Researcher: The target is a bacterial thioredoxin-like fold domain-containing protein, or possibly one domain of it: MIIKVVGTGCARCAEAENIVTTAVRETGGTATVEKVTDLKEMMLLGIMSTPAVVIDGRVMCAGRVPSGREAREWVAGGAAP

The starting binder is an antibody Fv: VH: QVQLQESGPGLVKPSETLSLTCTVSGFSIEYFFWHWVRQAPGKGLEWLGVILDSDNIDYNTPFTSRLTISVDTSKNQFSLKLSSVTAADTAVYYCARAGDMAFEHWGQGTLVTVSS VL: EIVLTQSPDFQSVTPKEKVTITCRASQSVGTNLHWYQQKPDQSPKLLIKHASTLHSGIPSRFSGSGSGTDFTLTINSLEAEDAATYYCQQTLGLPFTFGQGTKLEIK

Folding the sequences together gives this model.
Amino acid sequence: MIIKVVGTGCARCAEAENIVTTAVRETGGTATVEKVTDLKEMMLLGIMSTPAVVIDGRVMCAGRVPSGREAREWVAGGAAP
Amino acid sequence: QVQLQESGPGLVKPSETLSLTCTVSGFSIEYFFWHWVRQAPGKGLEWLGVILDSDNIDYNTPFTSRLTISVDTSKNQFSLKLSSVTAADTAVYYCARAGDMAFEHWGQGTLVTVSS
Amino acid sequence: EIVLTQSPDFQSVTPKEKVTITCRASQSVGTNLHWYQQKPDQSPKLLIKHASTLHSGIPSRFSGSGSGTDFTLTINSLEAEDAATYYCQQTLGLPFTFGQGTKLEIK
């Protein structure tokens, strides 16, 4: 499982990354969390607003920070976008 | 509903700087991608650039040395400056926002003429 | 840069006829290709997104097809109000690019 946290430099983007990273740790998962900060890569992912979370190529949220509950459910493999 | 409106001087002298503002209403500008497009009289559409924030801007290759795009979240506006203009920069300038990657929202456009 | 080439540049057409406009990309864009209509002194108007998805409020006589490098906009029964210039646009990658345009006139 590869989780991409999309966005750059802003407090909301840092919050989103922290929430996703915490969810991986709390569920005992082995998911890889990557930051996407390159504008051209964001466009290839189809992201039109930040922050965004992409799991295995699927956009889970965009233009908002996920909740901790959402992130835990996604990491456990139980959520659709 | 989202509305975009371009504003700025309609006449600019050669070698000076063209400056335009897009005012966004019905939607917060923050954390979204905003685009500028232009169209010379009788010509096609030309994409100029995109901005997310001050650290995330991309310009079309011919404009990288002359074009500056900026955002002012307190006024819900984003802006374009094109330096060292010539007659070739005479065009209708549009601001746009993509929905689902396609440009679903366009301003009405503003003609800028570069002339002595 | 991905170059989009439209055909034809110009076409004079009779109402009620089927009209086909093509757009060819210099490299594959998948389905990241969109079609716009522009009437004189107006902003472009989105017709078709993602090669084949009709945008909300657009008449069903408009359709799009294709993927990869070859794309087609079709107007199945032309109406006089369809006289306009049509543009394709790719959004696979920056810089975003437009085709040169196809102007339709009514005979």

Where do they meet?

Modeller: The site combines helical residues, including L39, K40, M42, M43 and L44, with the loop from G46 to T50 and a patch around T8, C10 and R12. Target residues have no prefix, while the binder's heavy and light chains take H: and L:, each numbered sequentially.

At the start, H:F33 lies across helix and loop, H:Y31 meets C10 and R12, and their backbones hydrogen-bond to those of M48 and T50, respectively. H:F32 and H:M101 touch the loop, and L:L94 the helix. All structures and binding outcomes here are computed predictions, not measurements.

Researcher: In CDR-H1, H:F32 rests against S49. What does H:F32Y do?

Modeller: Predicted binding is stronger, and this design becomes the parent sequence, the one to build on and compare against. Tyrosine keeps the S49 contact. Its hydroxyl may suit a partly exposed position, but no new contact explains the gain.

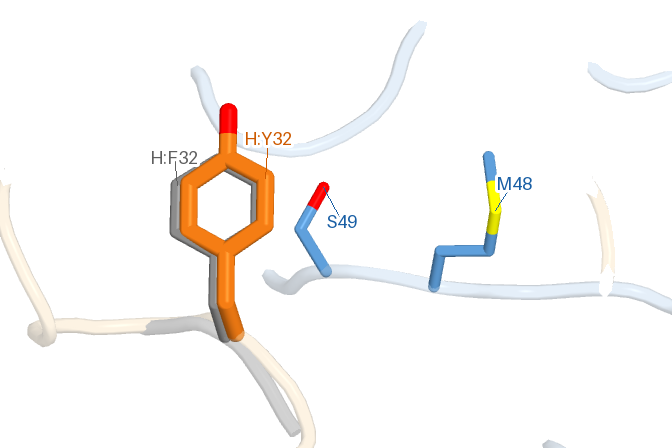
H:F32Y beside M48 and S49, with the old side chain gray, the new one orange and target residues blue. Dashes in these pictures mark polar contacts in a single prediction; the discussion ignores those that don't recur across predictions.

Researcher: H:N56 in CDR-H2 grazes T8, T37, L39 and M42, while L:L94 in CDR-L3 sits against L39, K40 and M43. How does H:N56W + L:L94Y fare?

Modeller: It underperforms by a wide margin in silico and is dropped. The binder cannot be placed reliably, so its contacts are unknown. The large rings may crowd the helix, though neither replacement can be blamed individually.

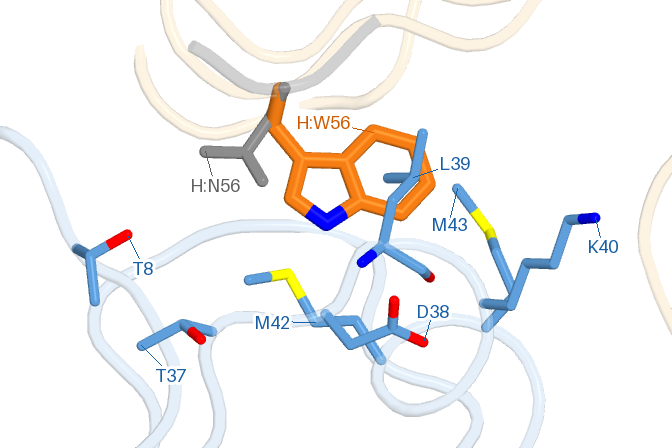
H:N56W laid onto the parent's pose, near T8, T37, L39 and M42.

Researcher: H:F33 contacts L39, M42, M43 and M48, with that backbone bond to M48. What about H:F33R?

Modeller: Predicted binding is far weaker, so phenylalanine stays. No dependable pose emerges. The likely difficulty is that arginine brings a charge into a patch of leucine and methionines, with little to compensate for the water it must shed.

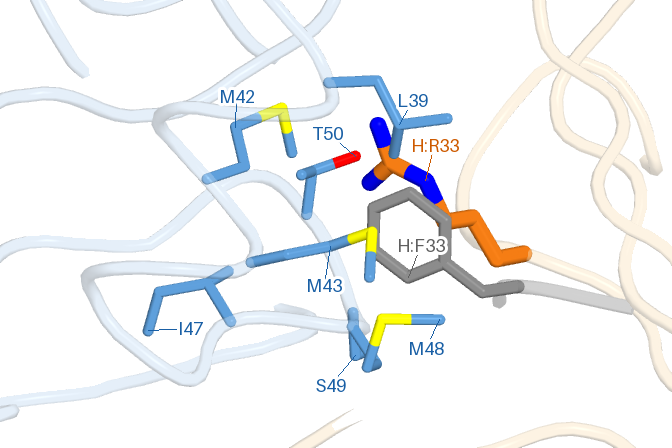
H:F33R among L39, M42, M43 and M48.

Researcher: L:N32 in CDR-L1 has no lasting contact with the target. What happens with L:N32R?

Modeller: This design outperforms the parent sequence in silico and takes its place. Arginine hydrogen-bonds to the backbone of M43 and L44, and H:Y32 picks up M48. Carbonyls near the end of a helix often lack partners, and a long hydrogen-bond donor can probably reach them where asparagine falls short.

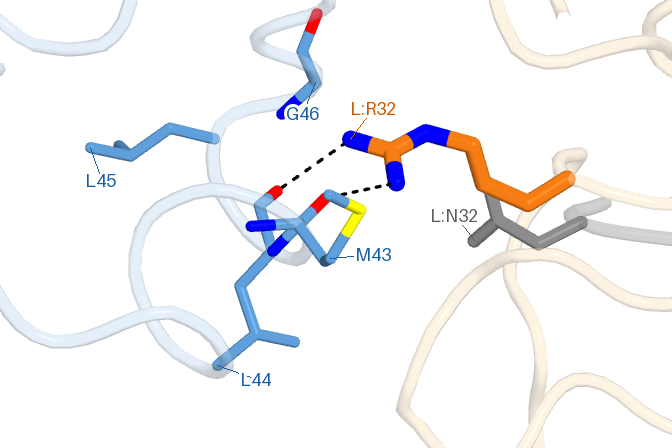
L:N32R beside M43, L44, L45 and G46.

Researcher: And L:R32Y, replacing the residue bonded to the M43 and L44 backbone?

Modeller: Predicted binding weakens sharply, and arginine is kept. The variant's placement is uncertain. Tyrosine is large too, but its rigid ring and single hydroxyl presumably cannot reproduce arginine's spread of donors.

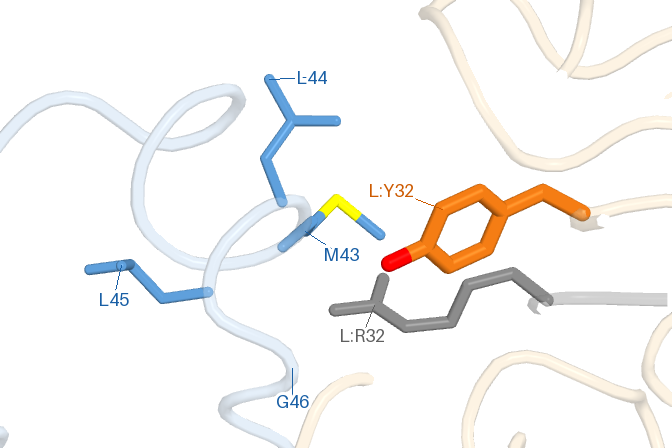
L:R32Y with target residues M43 to G46.

Researcher: H:D53 in CDR-H2 just brushes T8. How does H:D53P compare?

Modeller: It underperforms in silico and is set aside. Proline makes no persistent contact. H:D55 gains a hydrogen bond to the G9 backbone, H:I57 meets L39 and H:Y59 meets K40, while H:Y32 loses M48. Proline may reshape the CDR by restricting its backbone, but the contacts alone do not explain the decline.

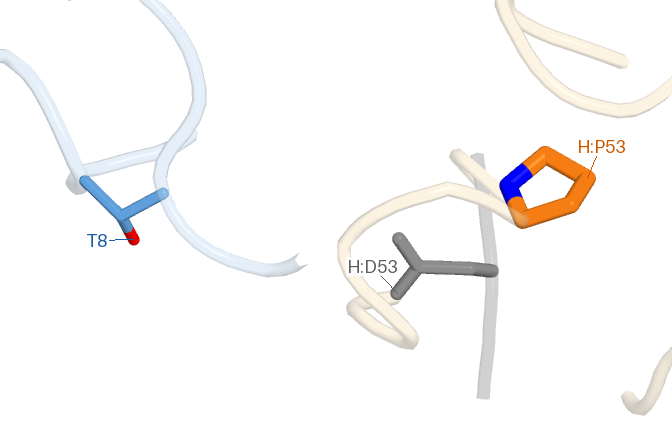
H:D53P next to T8.

Researcher: In the current parent sequence, H:F33 lies against L39, M43 and M48. What does H:F33Y give?

Modeller: Much weaker predicted binding, so the parent sequence stands. Tyrosine touches those residues plus M42, I47 and S49, yet H:Y32 loses M48 and L:F96 loses M43. Together with the arginine result, this suggests a nonpolar hollow that tolerates polar groups poorly. Touching more residues need not mean fitting better.

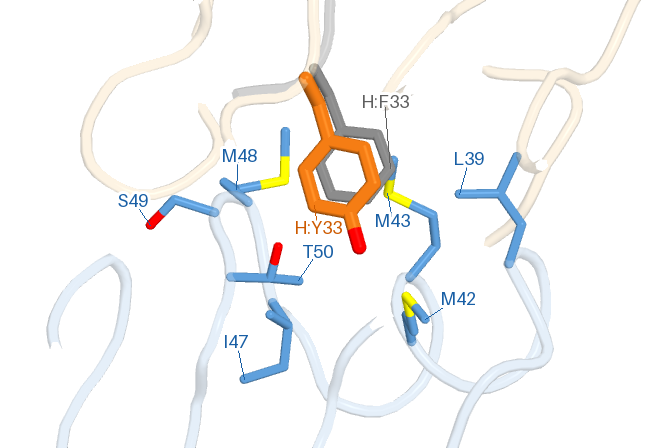
H:F33Y amid L39, M42, M43 and the loop from I47 to T50.

Researcher: H:N56 now contacts T8, and L:L94 contacts L39, K40 and M43. What about H:N56L + L:L94I?

Modeller: The pair outperforms in silico, and both replacements are carried forward. H:L56 spans T8, L39 and M42, while L:I94 touches L39 and M43. H:F33 regains I47 and its backbone bond to M48, H:V50 reaches L39, and H:Y32 loses M48. Leucine plausibly covers the nonpolar helix face better than asparagine, without tryptophan's bulk, but the credit cannot be divided between the two replacements.

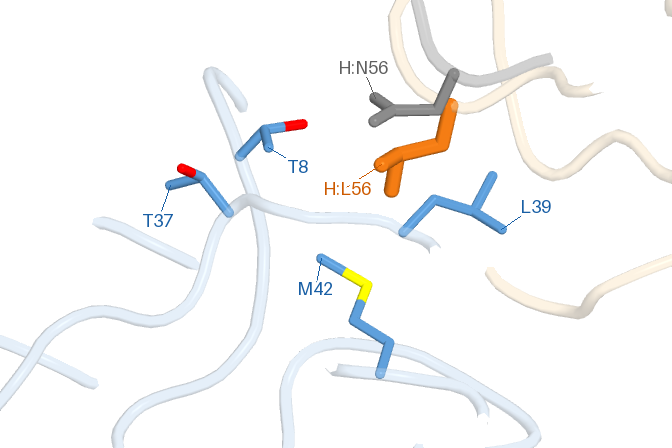
H:N56L with T8, T37, L39 and M42.

Researcher: H:G99 in CDR-H3 makes only glancing contact with M48. What is the effect of H:G99D?

Modeller: Binding is predicted to be stronger, and aspartate joins the parent sequence. It too only skims M48, and L:I94 loses L39, so the contacts offer no explanation. An effect on the shape of CDR-H3 is possible, since aspartate allows less backbone freedom than glycine.

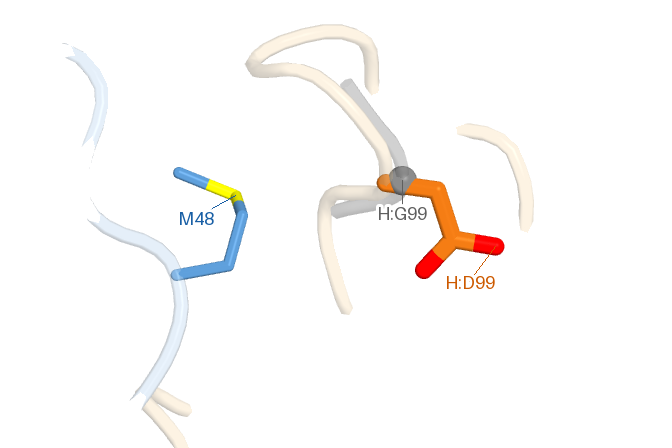
H:G99D near M48.

Researcher: H:L56 covers T8, L39 and M42, and H:D58 in the same CDR leans on L39. How does H:L56N + H:D58Y do?

Modeller: It underperforms in silico, and neither replacement is kept. Asparagine only grazes T8, T37 and L39, and tyrosine contacts K40 instead of L39. H:V50 also loses L39, and H:L52 loses T50. Thinner coverage of L39 is a plausible cause, though either replacement could be responsible.

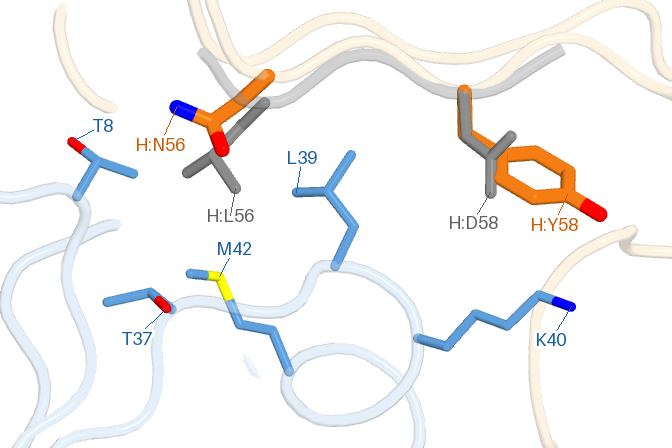
H:L56N + H:D58Y with T8, T37, L39, K40 and M42.

Researcher: H:D55 in CDR-H2 lightly touches T8. What comes of H:D55N?

Modeller: Predicted binding is essentially unchanged, and the parent sequence stays. Asparagine brushes G9, and H:Y31 gains contact with C10. The negative charge seems to matter little at this edge of the interface.

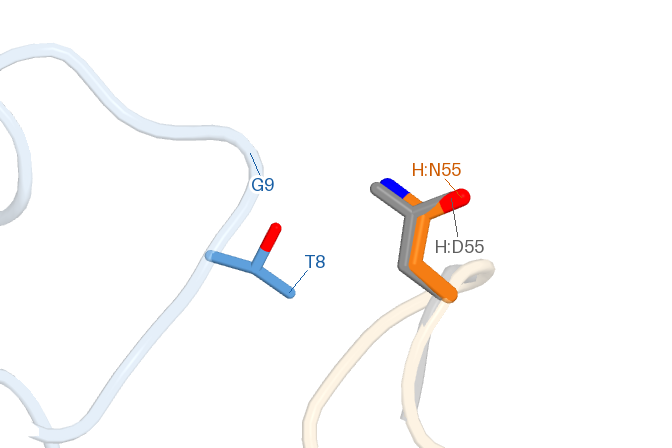
H:D55N beside T8 and G9.

Researcher: Nearby, H:I57 has marginal contact with L39. And H:I57V?

Modeller: The two designs are about level in silico, so isoleucine remains. Valine's contact with L39 is just as faint, suggesting that the removed carbon contributes little.

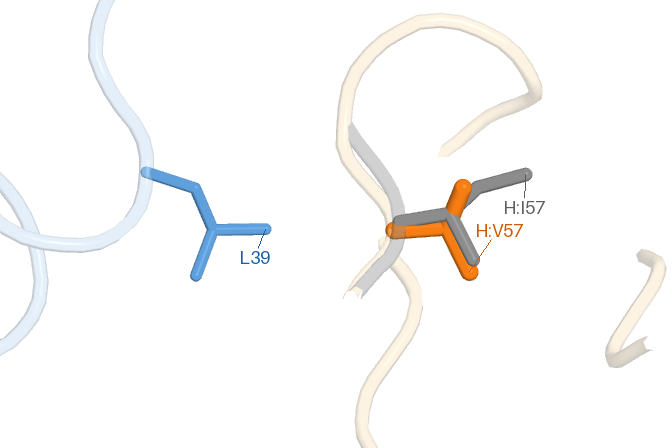
H:I57V next to L39.

Researcher: L:R32 still hydrogen-bonds to the backbone of M43 and L44. What does L:R32L do?

Modeller: It underperforms heavily in silico and is discarded. There is no trustworthy pose to inspect, but leucine's side chain cannot donate hydrogen bonds. With asparagine and tyrosine also trailing arginine, this position appears to need both reach and well-placed donors.

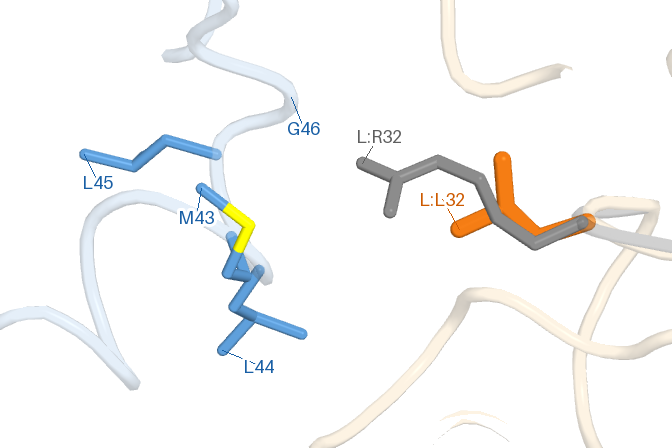
L:R32L laid onto the parent's pose, beside M43, L44, L45 and G46.

Researcher: H:L56 sits against T8, L39 and M42. How does H:L56H fare?

Modeller: Predicted binding is weaker, and leucine is retained. Histidine keeps T8 and hydrogen-bonds to the T37 backbone, but gives up L39 and M42, while H:L52 shifts from T50 to T8. The polar bond apparently does not repay the lost nonpolar contact.

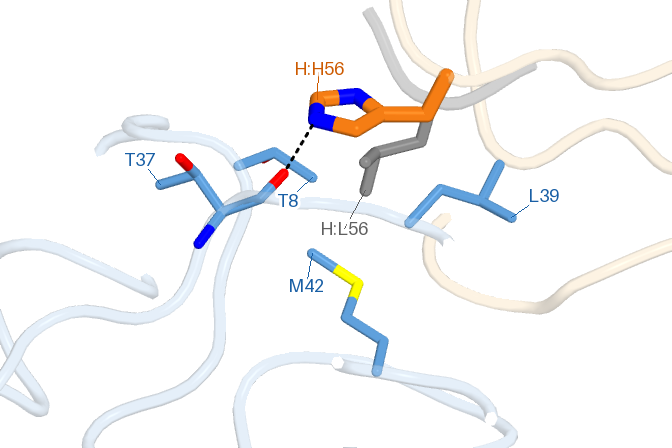
H:L56H among T8, T37, L39 and M42.

Researcher: H:Y32 rests on S49. What about H:Y32A?

Modeller: The result is far weaker predicted binding, so tyrosine stays. Alanine scarcely reaches M48 and S49. Both phenylalanine and tyrosine lie against S49, so a ring probably fills this space and may also support CDR-H1.

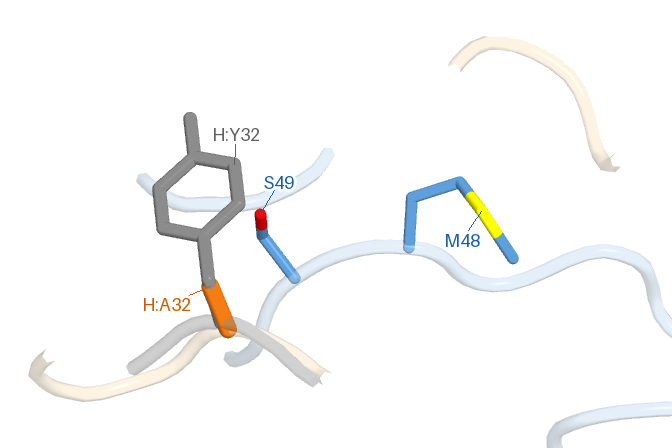
H:Y32A beside M48 and S49.

Researcher: Which design ranks highest overall?

Modeller: The one carrying H:F32Y + H:N56L + H:G99D + L:N32R + L:L94I. It far outperforms the start in silico, and its interface is predicted with confidence. Its sequence is: VH: QVQLQESGPGLVKPSETLSLTCTVSGFSIEYYFWHWVRQAPGKGLEWLGVILDSDLIDYNTPFTSRLTISVDTSKNQFSLKLSSVTAADTAVYYCARADDMAFEHWGQGTLVTVSS VL: EIVLTQSPDFQSVTPKEKVTITCRASQSVGTRLHWYQQKPDQSPKLLIKHASTLHSGIPSRFSGSGSGTDFTLTINSLEAEDAATYYCQQTLGIPFTFGQGTKLEIK

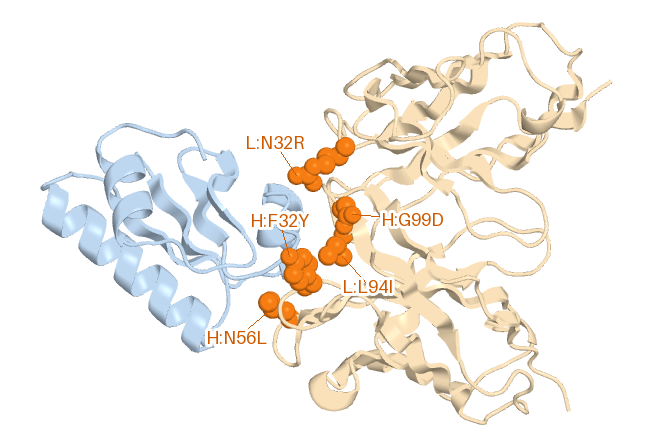
The whole final complex, with the target pale blue, the binder pale orange and side chains that differ from the start as orange spheres.

Researcher: What does this target want from a binder?

Modeller: The predictions favor nonpolar coverage of L39, M42, M43 and M48, flanked by hydrogen bonds to the target's backbone. That means phenylalanine at H:33 in the center, an aromatic ring at H:32 against S49, preferably tyrosine, and arginine at L:32 to reach the backbone of M43 and L44. Leucine is favored at H:56, while isoleucine at L:94 is supported only as its partner. Aspartate is preferred to glycine at H:99, for unclear reasons. H:Y31, H:M101, L:L92 and L:F96 also line the modelled interface, though no replacement tests them.

Conservative replacements at H:55 and H:57 make little predicted difference. The predictions disfavor a charge or hydroxyl at H:33, alanine at H:32, leucine or tyrosine at L:32, proline at H:53, histidine at H:56, and large rings at H:56 and L:94 together.